# Interface substitutions in an antibody Fv designed against CyaY

The target was the iron-sulfur cluster assembly protein CyaY from Ralstonia nicotianae.

Target sequence: MPPLTESEFLALADAELGRIERTVERAADEVDADIEIGRVGNVLTLEFDDGSKIIINSQTPMQELWVAARAGGFHFRRNDGRWVDTRSGEELYVALSRYVSQQSEVDVTLVAD

Starting Fv, numbered sequentially along each chain: VH: QVQLQESGPGLVKPSQTLSLTCSFSGFSSDDIILGVGWIRQPSGKGLEWLAHILFFDNTEYNPSLKSRLTISKDTSKNQVSLKITSVTAADTAVYFCAHSYMGGPSFEYWGQGTLVTVSS VL: DIQMTQSTSSLSASVGDRVTITCRASQSINYYLNWYQQKPGKAVKLLIYYASYLQSGVPSRFSGSGSGTDYTLTISSLQQEDFATYFCQQDYDDASTFGQGTKLEIK

This is the structural model for those sequences.
């Protein structure tokens, strides 16, 4: 598969960061979890009650979304319209659900709309 | 501009704990994806990654050394510390701290290094 | 641990030469490969990240290539200041590892 153009990747990554933001906000409201969400450019930050964070950003040269969480650093690449972990193949929202649940200490399920 | 400076004891006796400090400057409060890692180079050998800490307390350690390593940060002093317990002569090395971005230990800017010798 | 092997420990070349330095991983690392330059008395310098991308401020005579397990650093026309030791590093898994280094010396 030829790689996306830079502008195509930027558009898809920007849209995905926005979708993550809305999905986390909705899921946190549903379970009454206290997650502070901030976004500056291509960097999305989730902050939890214990002061820990999850950082999600786009990396244009690799055409990836990168996630830093307590569980580690993870890289997601677009495959067939979905973002999947480049090592495990795990789908982005499945993975994020796990990371967010670990750091919020409540069961949070993220389902993309 | 990002600058890093290692400081350490120079000489440590076997079985003691080695403590290293990385002082850094040139970071803005907007550098939320920044991290600091530690790498060492024993005399006549290559580079060995030890640990890194992301700005927000996410830590990773070299698994072969994990039981002896502790990395921590002091944001009020712009410092990251590394402790290595129960040192032996095999821990004699030049120790570097380096700036890393999230998602892996890719080290963009390095300090000059500090020599630590473990000797009786 | 993923083992990184630089099969040549020392390489002699002249100013103006095209030089290639190779690095082999014990398993596929999906382009998560960095190249560093080390000179005595100087801070270590990142040259190439993600196999082929030039770090800001690095001269264009440096390039990286490769895939899977086999990666190369190329200096297209060697300059006086390029005599140094070069290390590859994988950052594919949690246990990042470096190659042993290749020392580039004046012929």
């Amino acid at each position: 598969m030829p790689p996306l153009t830079e502008s195509e990747f930027l558009a898809l990554a920007d849209a995905e960061l926005g979708r993550i933001e809305r999905t986390v906000e909705r899921a946190a409201d549903e379970v009454d979890a206290d997650i502070e969400i901030g976004r500056v450019g291509n960097v999305l930050t989730l902050e939890f009650d214990d002061g820990s964070k999850i950082i999600i950003n786009s990396q244009t040269p690799m055409q990836e979304l990168w996630v830093a969480a307590r569980a580690g650093g993870f890289h997601f690449r677009r495959n067939d319209g979905r973002w999947v972990d480049t090592r495990s193949g795990e789908e982005l929202y499945v993975a994020l659900s796990r990371y967010v649940s670990q750091q919020s200490e409540v069961d949070v399920t993220l389902v993309a709309d | 501009q990002v600058q890093l400076q290692e400081s350490g004891p120079g000489l440590v006796k076997p079985s003691q704990t080695l403590s290293l400090t990385c002082s850094f400057s040139g970071f803005s409060s907007d550098d939320i994806i920044l991290g600091v890692g530690w790498i060492r180079q024993p005399s006549g050998k290559g580079l060995e990654w030890l640990a890194h800490i992301l700005f927000f307390d996410n830590t990773e350690y070299n698994p072969s050394l994990k039981s002896r390593l502790t990395i921590s940060k002091d944001t009020s002093k712009n410092q990251v510390s590394l402790k290595i317990t129960s040192v032996t002569a095999a821990d004699t090395a030049v120790y570097f701290c380096a700036h890393s971005y999230m998602g892996g230990p890719s080290f963009e800017y390095w300090g000059q290094g500090t020599l630590v010798t473990v000797s009786s | 641990d993923i083992q990184m092997t630089q099969s040549t420990s020392s390489l002699s070349a002249s100013v103006g030469d095209r030089v290639t330095i190779t690095c082999r991983a014990s398993q596929s690392i999906n382009y998560y490969l960095n190249w560093y330059q080390q000179k005595p008395g100087k801070a270590v310098k990142l040259l190439i990240y993600y196999a082929s991308y030039l770090q800001s401020g690095v001269p264009s005579r440096f390039s990286g290539s490769g895939s899977g397990t086999d990666y190369t650093l190329t200096i297209s026309s060697l300059q006086q200041e390029d005599f140094a030791t070069y290390f590859c590093q994988q950052d594919y898994d949690d246990a990042s590892t470096f190659g042993q280094g290749t020392k580039l010396e004046i012929k």

All structures and binding effects described here were predicted by computation, and none was measured.

## CDR loops of both chains

The first mutant combined VH Ile32 to Ser with VL Tyr53 to Trp and was a worse predicted binder than the starting Fv, which remained the reference. It made CDR-H1 more polar and enlarged a ring in CDR-L2. Neither Fv could be placed reliably on CyaY, so contacts offered no explanation.

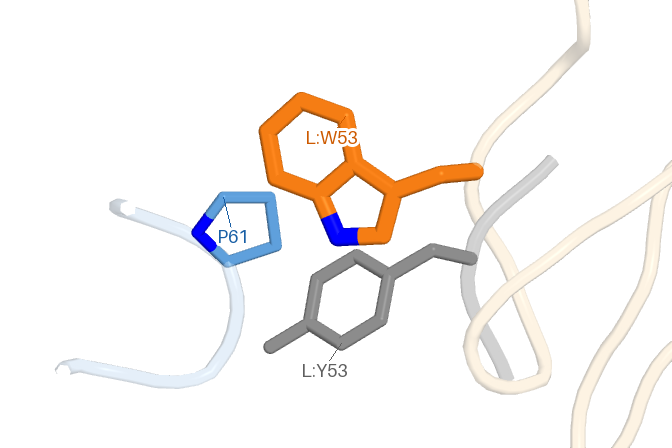
VL Tyr53 to Trp near target Pro61, with the old side chain gray, the new one orange and the target blue. In every panel, a dashed line is a polar contact in that particular model; the discussion ignores those that don't recur across predictions.

With VH Met102 to Ile and VL Tyr50 to Val, predicted binding worsened, and both were dropped. Branched aliphatic residues replaced a flexible chain in CDR-H3 and a phenol ring in CDR-L2, but the binding mode remained too uncertain to suggest a cause.

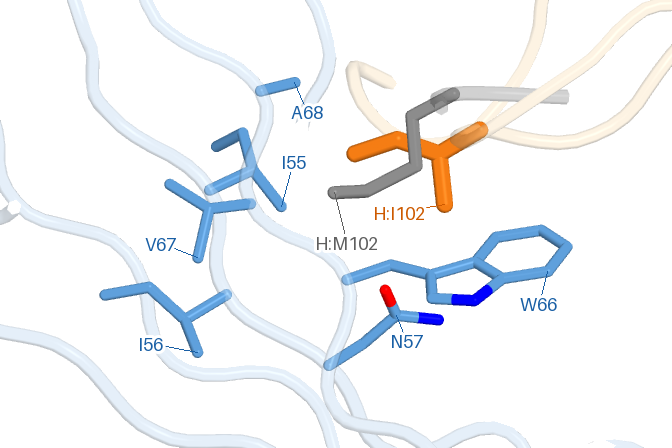
VH Met102 to Ile, with target Ile55, Asn57, Trp66 and Ala68.

For VL Tyr53 to Phe, Tyr92 to Leu and Asp94 to Glu, computed binding strength seemed slightly lower than for the reference, which was retained. The mutant lost a hydroxyl in CDR-L2, while CDR-L3 lost a ring and gained a longer acid. Again, no contacts could be assigned with confidence.

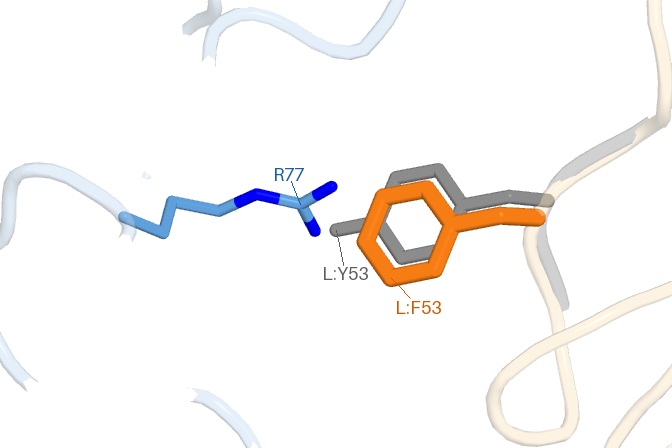
VL Tyr53 to Phe near target Arg77, with the old Fv laid onto the new pose.

The mutant carrying VH Asn58 to Asp and VL Asn30 to Tyr had decreased predicted affinity and was set aside. It added negative charge to CDR-H2 and aromatic bulk to CDR-L1, still without a dependable model of the complex.

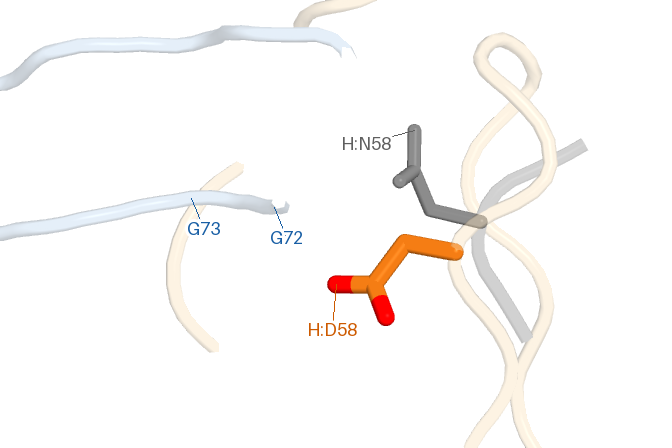
VH Asn58 to Asp near target Gly72 and Gly73, with the old Fv superimposed on the new pose.

## CDR-H3 and the target strands around Trp66

VH Gly103 to Val with VL Tyr92 to Phe gave a better predicted binder, which became the reference. Unlike its parent, it adopted a well-defined pose. VH Val103 lay against target Trp66, Ala68, Gly73 and His75, while VL Phe92 rested on target Arg87 and hydrogen-bonded to it through its own backbone. Valine may have supplied a nonpolar surface for these strands while stiffening the loop, although neither substitution was tested alone.

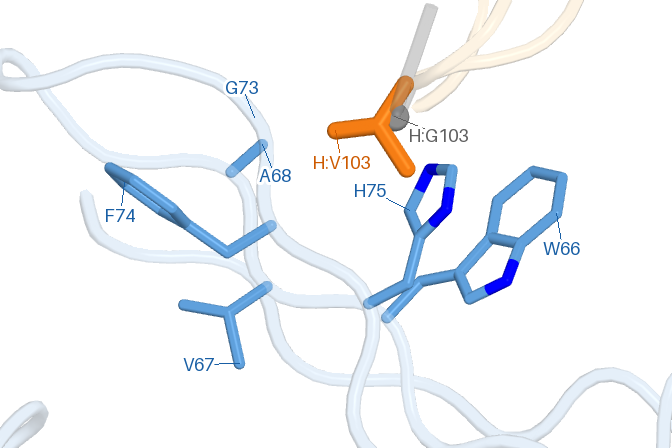
VH Gly103 to Val, with target Trp66, Ala68, Gly73 and His75.

Modelled binding with VH Val103 to Ile and VL Tyr53 to Met improved, and both were carried forward. The isoleucine kept target Trp66, Gly73 and His75 as neighbours and exchanged Ala68 for Val67. VL Tyr53 had leaned on target Pro61 and hydrogen-bonded to its backbone, whereas methionine only grazed it. Elsewhere, VL Asn30 and Tyr32 gained hydrogen bonds to target Thr86, and VH Tyr101 reached target Gln59. These additions may have outweighed the lost bond.

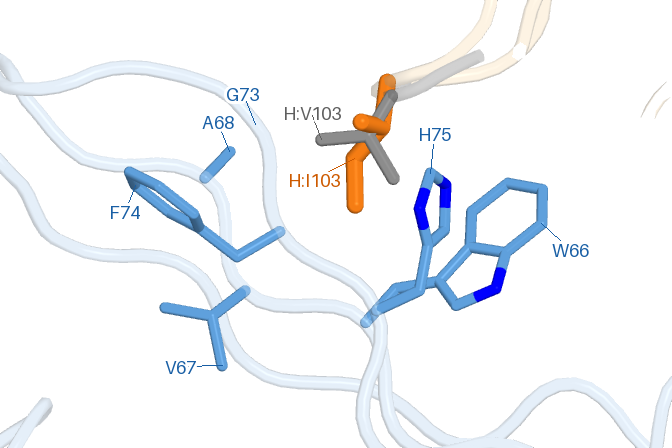
VH Val103 to Ile, with target Trp66, Val67, Gly73 and His75.

For VH Ser29 to Leu, VH Ile103 to Pro and VL Phe92 to Tyr, predicted binding strength appeared lower than for the reference, and none was kept. VH position 29 had no stable contact before or after, and VL position 92 preserved its interactions with target Arg87. The proline met target Phe74 instead of Val67, and the pose shifted. VH Asp31 formed a salt bridge with target Lys53, VH Ile33 took over target Ile55 and Asn57 from VH Met102, and VH Tyr101 left target Gln59. Proline's constrained backbone possibly reshaped CDR-H3, but its effect was not isolated.

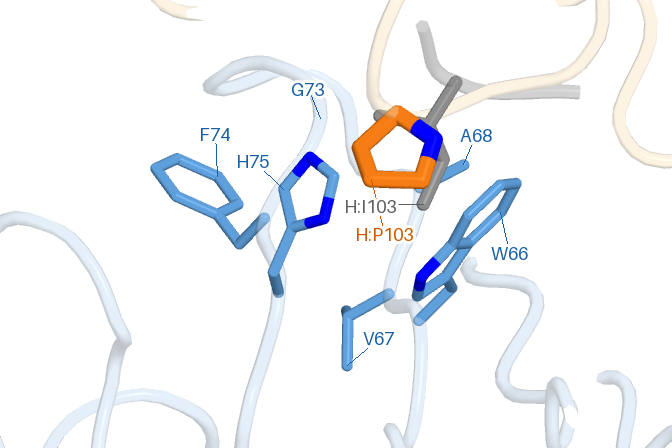
VH Ile103 to Pro, with target Trp66, Gly73, Phe74 and His75.

The mutant with VH Ile33 to Phe, Ile103 to Val and Pro105 to Ala showed increased computed affinity and became the reference. VH Phe33 contacted target Val43 as isoleucine had, perhaps covering this nonpolar site more fully. VH Val103 regained target Ala68 in place of Val67, and VH position 105 made no lasting contact as either residue. New hydrogen bonds joined VH Asn58 to the backbone of target Arg70 and VL Asn30 to target Arg77. VL Met53 settled onto target Pro61, while VH Phe56 lost target Ile55.

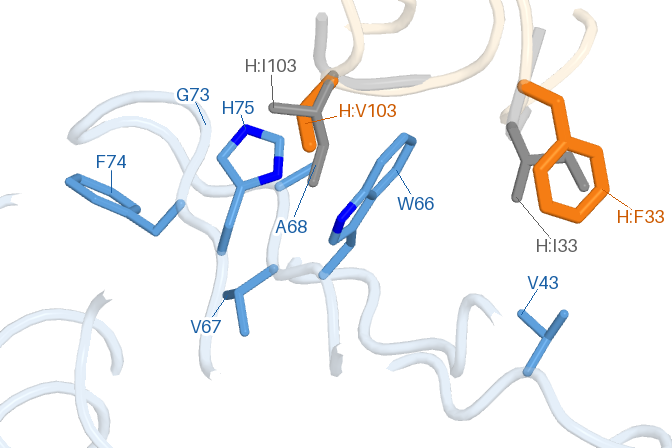
VH Ile103 to Val and Ile33 to Phe, with target Val43, Trp66, Ala68 and His75.

## VH position 102 and the surface near target Ile55

VH Phe56 to Met with VH Met102 to Gly produced a far worse predicted binder, leaving the reference unchanged. VH Met102 had spanned target Ile55, Asn57, Trp66, Val67 and Ala68, whereas glycine scarcely reached Trp66. VH position 56 moved from target Ala68 to Lys53 and Ile55. VH Val103 also lost target Ala68, and VH Asn58 lost its hydrogen bond. Withdrawing several side chains from one nonpolar patch plausibly caused the decline, even though VH Phe33 moved in.

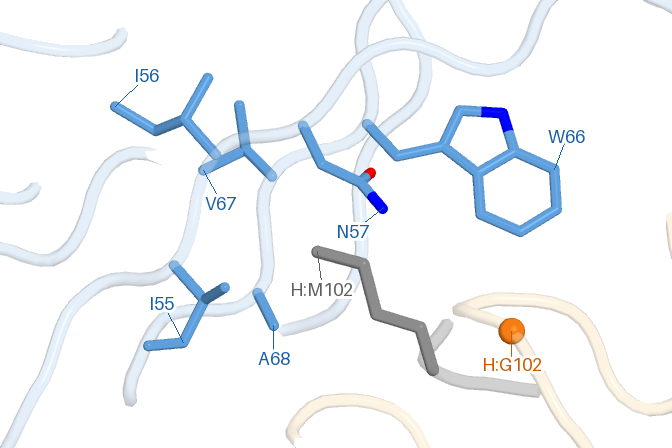
VH Met102 to Gly, with target Ile55, Asn57, Trp66, Val67 and Ala68.

With VH Met102 to Gly and Gly104 to Ser, predicted binding improved, and this mutant became the reference. The broad methionine contacts and the VH Asn58 hydrogen bond disappeared again. This time, however, VH Ser104 pressed against target Trp66, which the glycine it replaced had only brushed. VH Tyr101 also reached that ring, and VH Phe55 gained target Ala68. Glycine at VH position 102 therefore seemed acceptable when other residues covered the vacated surface.

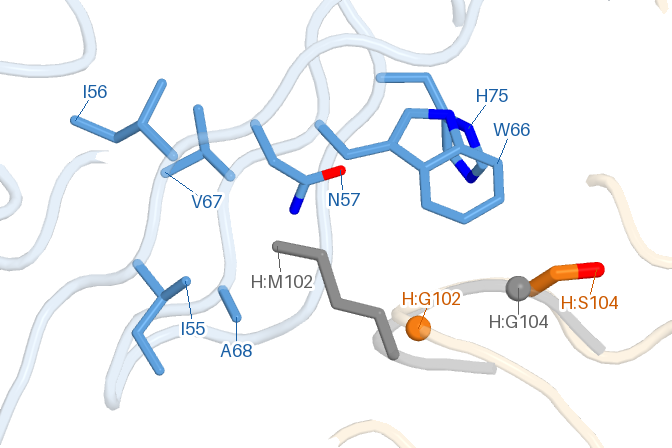
VH Met102 to Gly and Gly104 to Ser, with target Ile55, Trp66, Ala68 and His75.

## The VL loops and CDR-H2

For VL Tyr31 to Gly and Asp93 to Ser, computed binding strength seemed about level with the reference, which stayed in place. VL position 31 had no persistent partner in either form, and VL position 93 remained at the fringe of target Arg87. Neither original side chain appeared to contribute much.

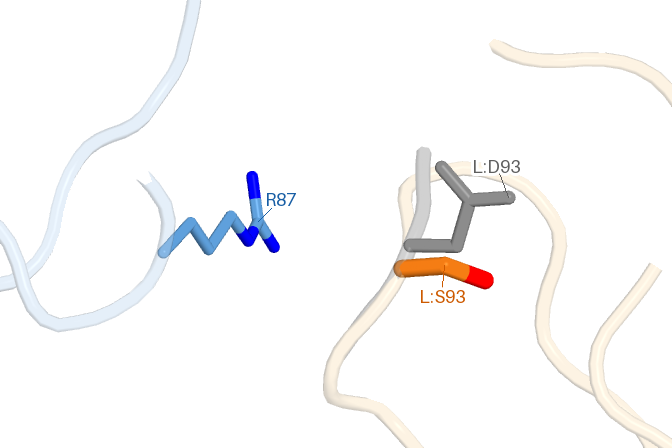
VL Asp93 to Ser beside target Arg87.

The mutant carrying VH Phe56 to Met and VL Met53 to Phe roughly matched the reference in predicted affinity and was not adopted. VH position 56 kept target Ala69 but traded Ala68 and Gly72 for Ser52 and Lys53. VL Phe53 sat on target Pro61, as methionine had. New contacts from VH Ile32 and Phe33 may have offset losses that included the packing of VH Ser104 against target Trp66.

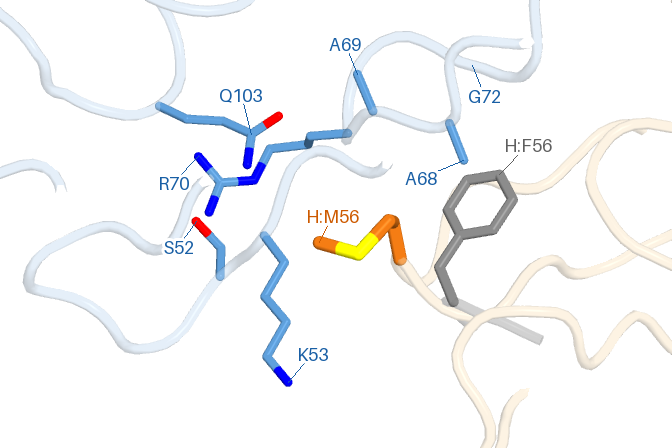
VH Phe56 to Met, with target Ser52, Lys53, Ala68, Ala69 and Gly72.

VH Phe56 to Met with VH Asn58 to Val brought essentially no change in predicted binding, and the reference stood. The methionine again turned toward target Ser52 and Lys53. The valine fitted against target Arg70 and Gly72, which asparagine had only skimmed, while VL Phe92 lost its hydrogen bond. VH Met56 and Gly102 were thus tolerated together in both mutants containing VH Ser104, which suggested, without proving, a compensating role for the serine.

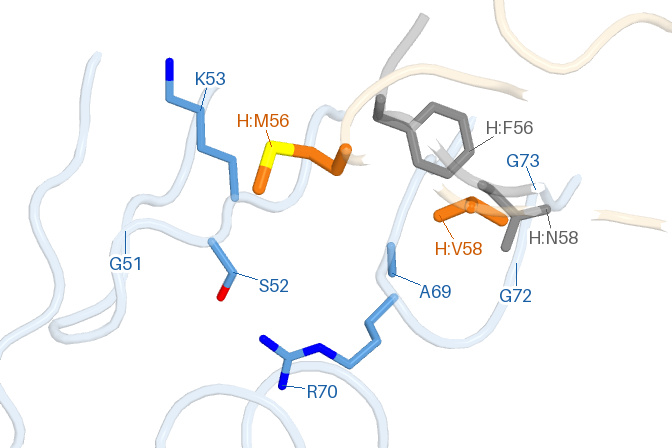
VH Phe56 to Met and Asn58 to Val, with target Ser52, Lys53, Arg70 and Gly72.

Modelled binding with VL Met53 to Tyr and Phe92 to Tyr worsened, and both were discarded. The tyrosines kept the existing contacts and added hydrogen bonds to the backbones of target Pro61 and Arg87, respectively. Across the interface, however, VH Phe55 lost target Ile55 and Ala68, and VH Phe56 exchanged target Gly72 for Ile55. The new bonds may not have repaid the cost of desolvating two hydroxyls and rearranging the VH contacts.

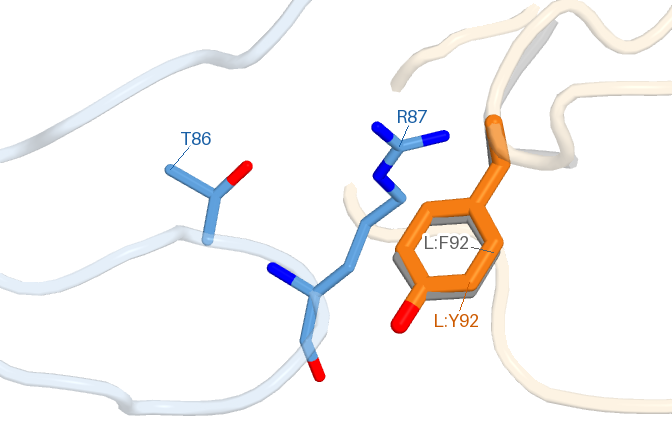
VL Phe92 to Tyr, with target Thr86 and Arg87.

## The assembled interface

The best design carried VH Phe33, Gly102, Val103, Ser104 and Ala105, together with VL Met53 and Phe92. It was predicted to bind far better than the starting Fv, through a confidently modelled interface.

Final Fv: VH: QVQLQESGPGLVKPSQTLSLTCSFSGFSSDDIFLGVGWIRQPSGKGLEWLAHILFFDNTEYNPSLKSRLTISKDTSKNQVSLKITSVTAADTAVYFCAHSYGVSASFEYWGQGTLVTVSS VL: DIQMTQSTSSLSASVGDRVTITCRASQSINYYLNWYQQKPGKAVKLLIYYASMLQSGVPSRFSGSGSGTDYTLTISSLQQEDFATYFCQQDFDDASTFGQGTKLEIK

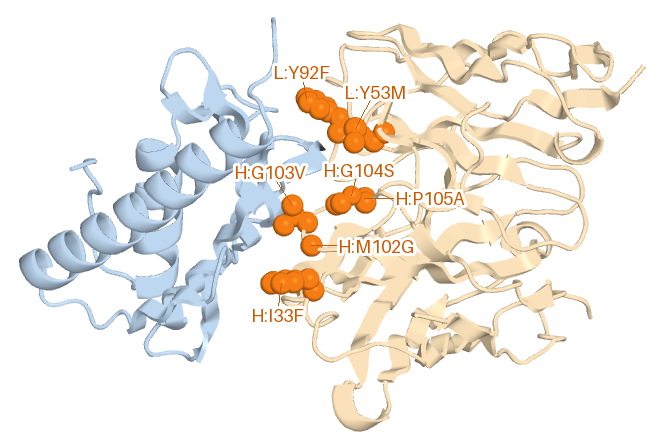
The final complex, with CyaY pale blue, the Fv pale orange and side chains that differ from the start as orange spheres.

The predictions favored largely nonpolar coverage of the CyaY strands. At the centre, a branched aliphatic residue at VH position 103, valine or isoleucine, suited target Trp66, Gly73 and His75, with VH Tyr101 and Ser104 also covering the tryptophan. Aromatic rings at VH positions 33, 55 and 56 extended this coverage over target Val43, Ile55, Ala68 and Ala69.

On VL, the favored design paired polar side chains with the polar part of the site. VL Asn30, Tyr32 and Tyr50 together hydrogen-bonded to target Glu64, Arg77 and Thr86, and VL Asp94 formed a salt bridge with target Arg87. VL Tyr49 and Tyr50 covered target Met62, while side chains without hydroxyls were preferred at VL positions 53 (methionine or phenylalanine) and 92 (phenylalanine).

The predictions argued against proline at VH position 103, tyrosines at VL positions 53 and 92, and replacing VH Phe56 and Met102 together without compensation nearby. Because every mutant carried several substitutions, these preferences remained inferences from combinations.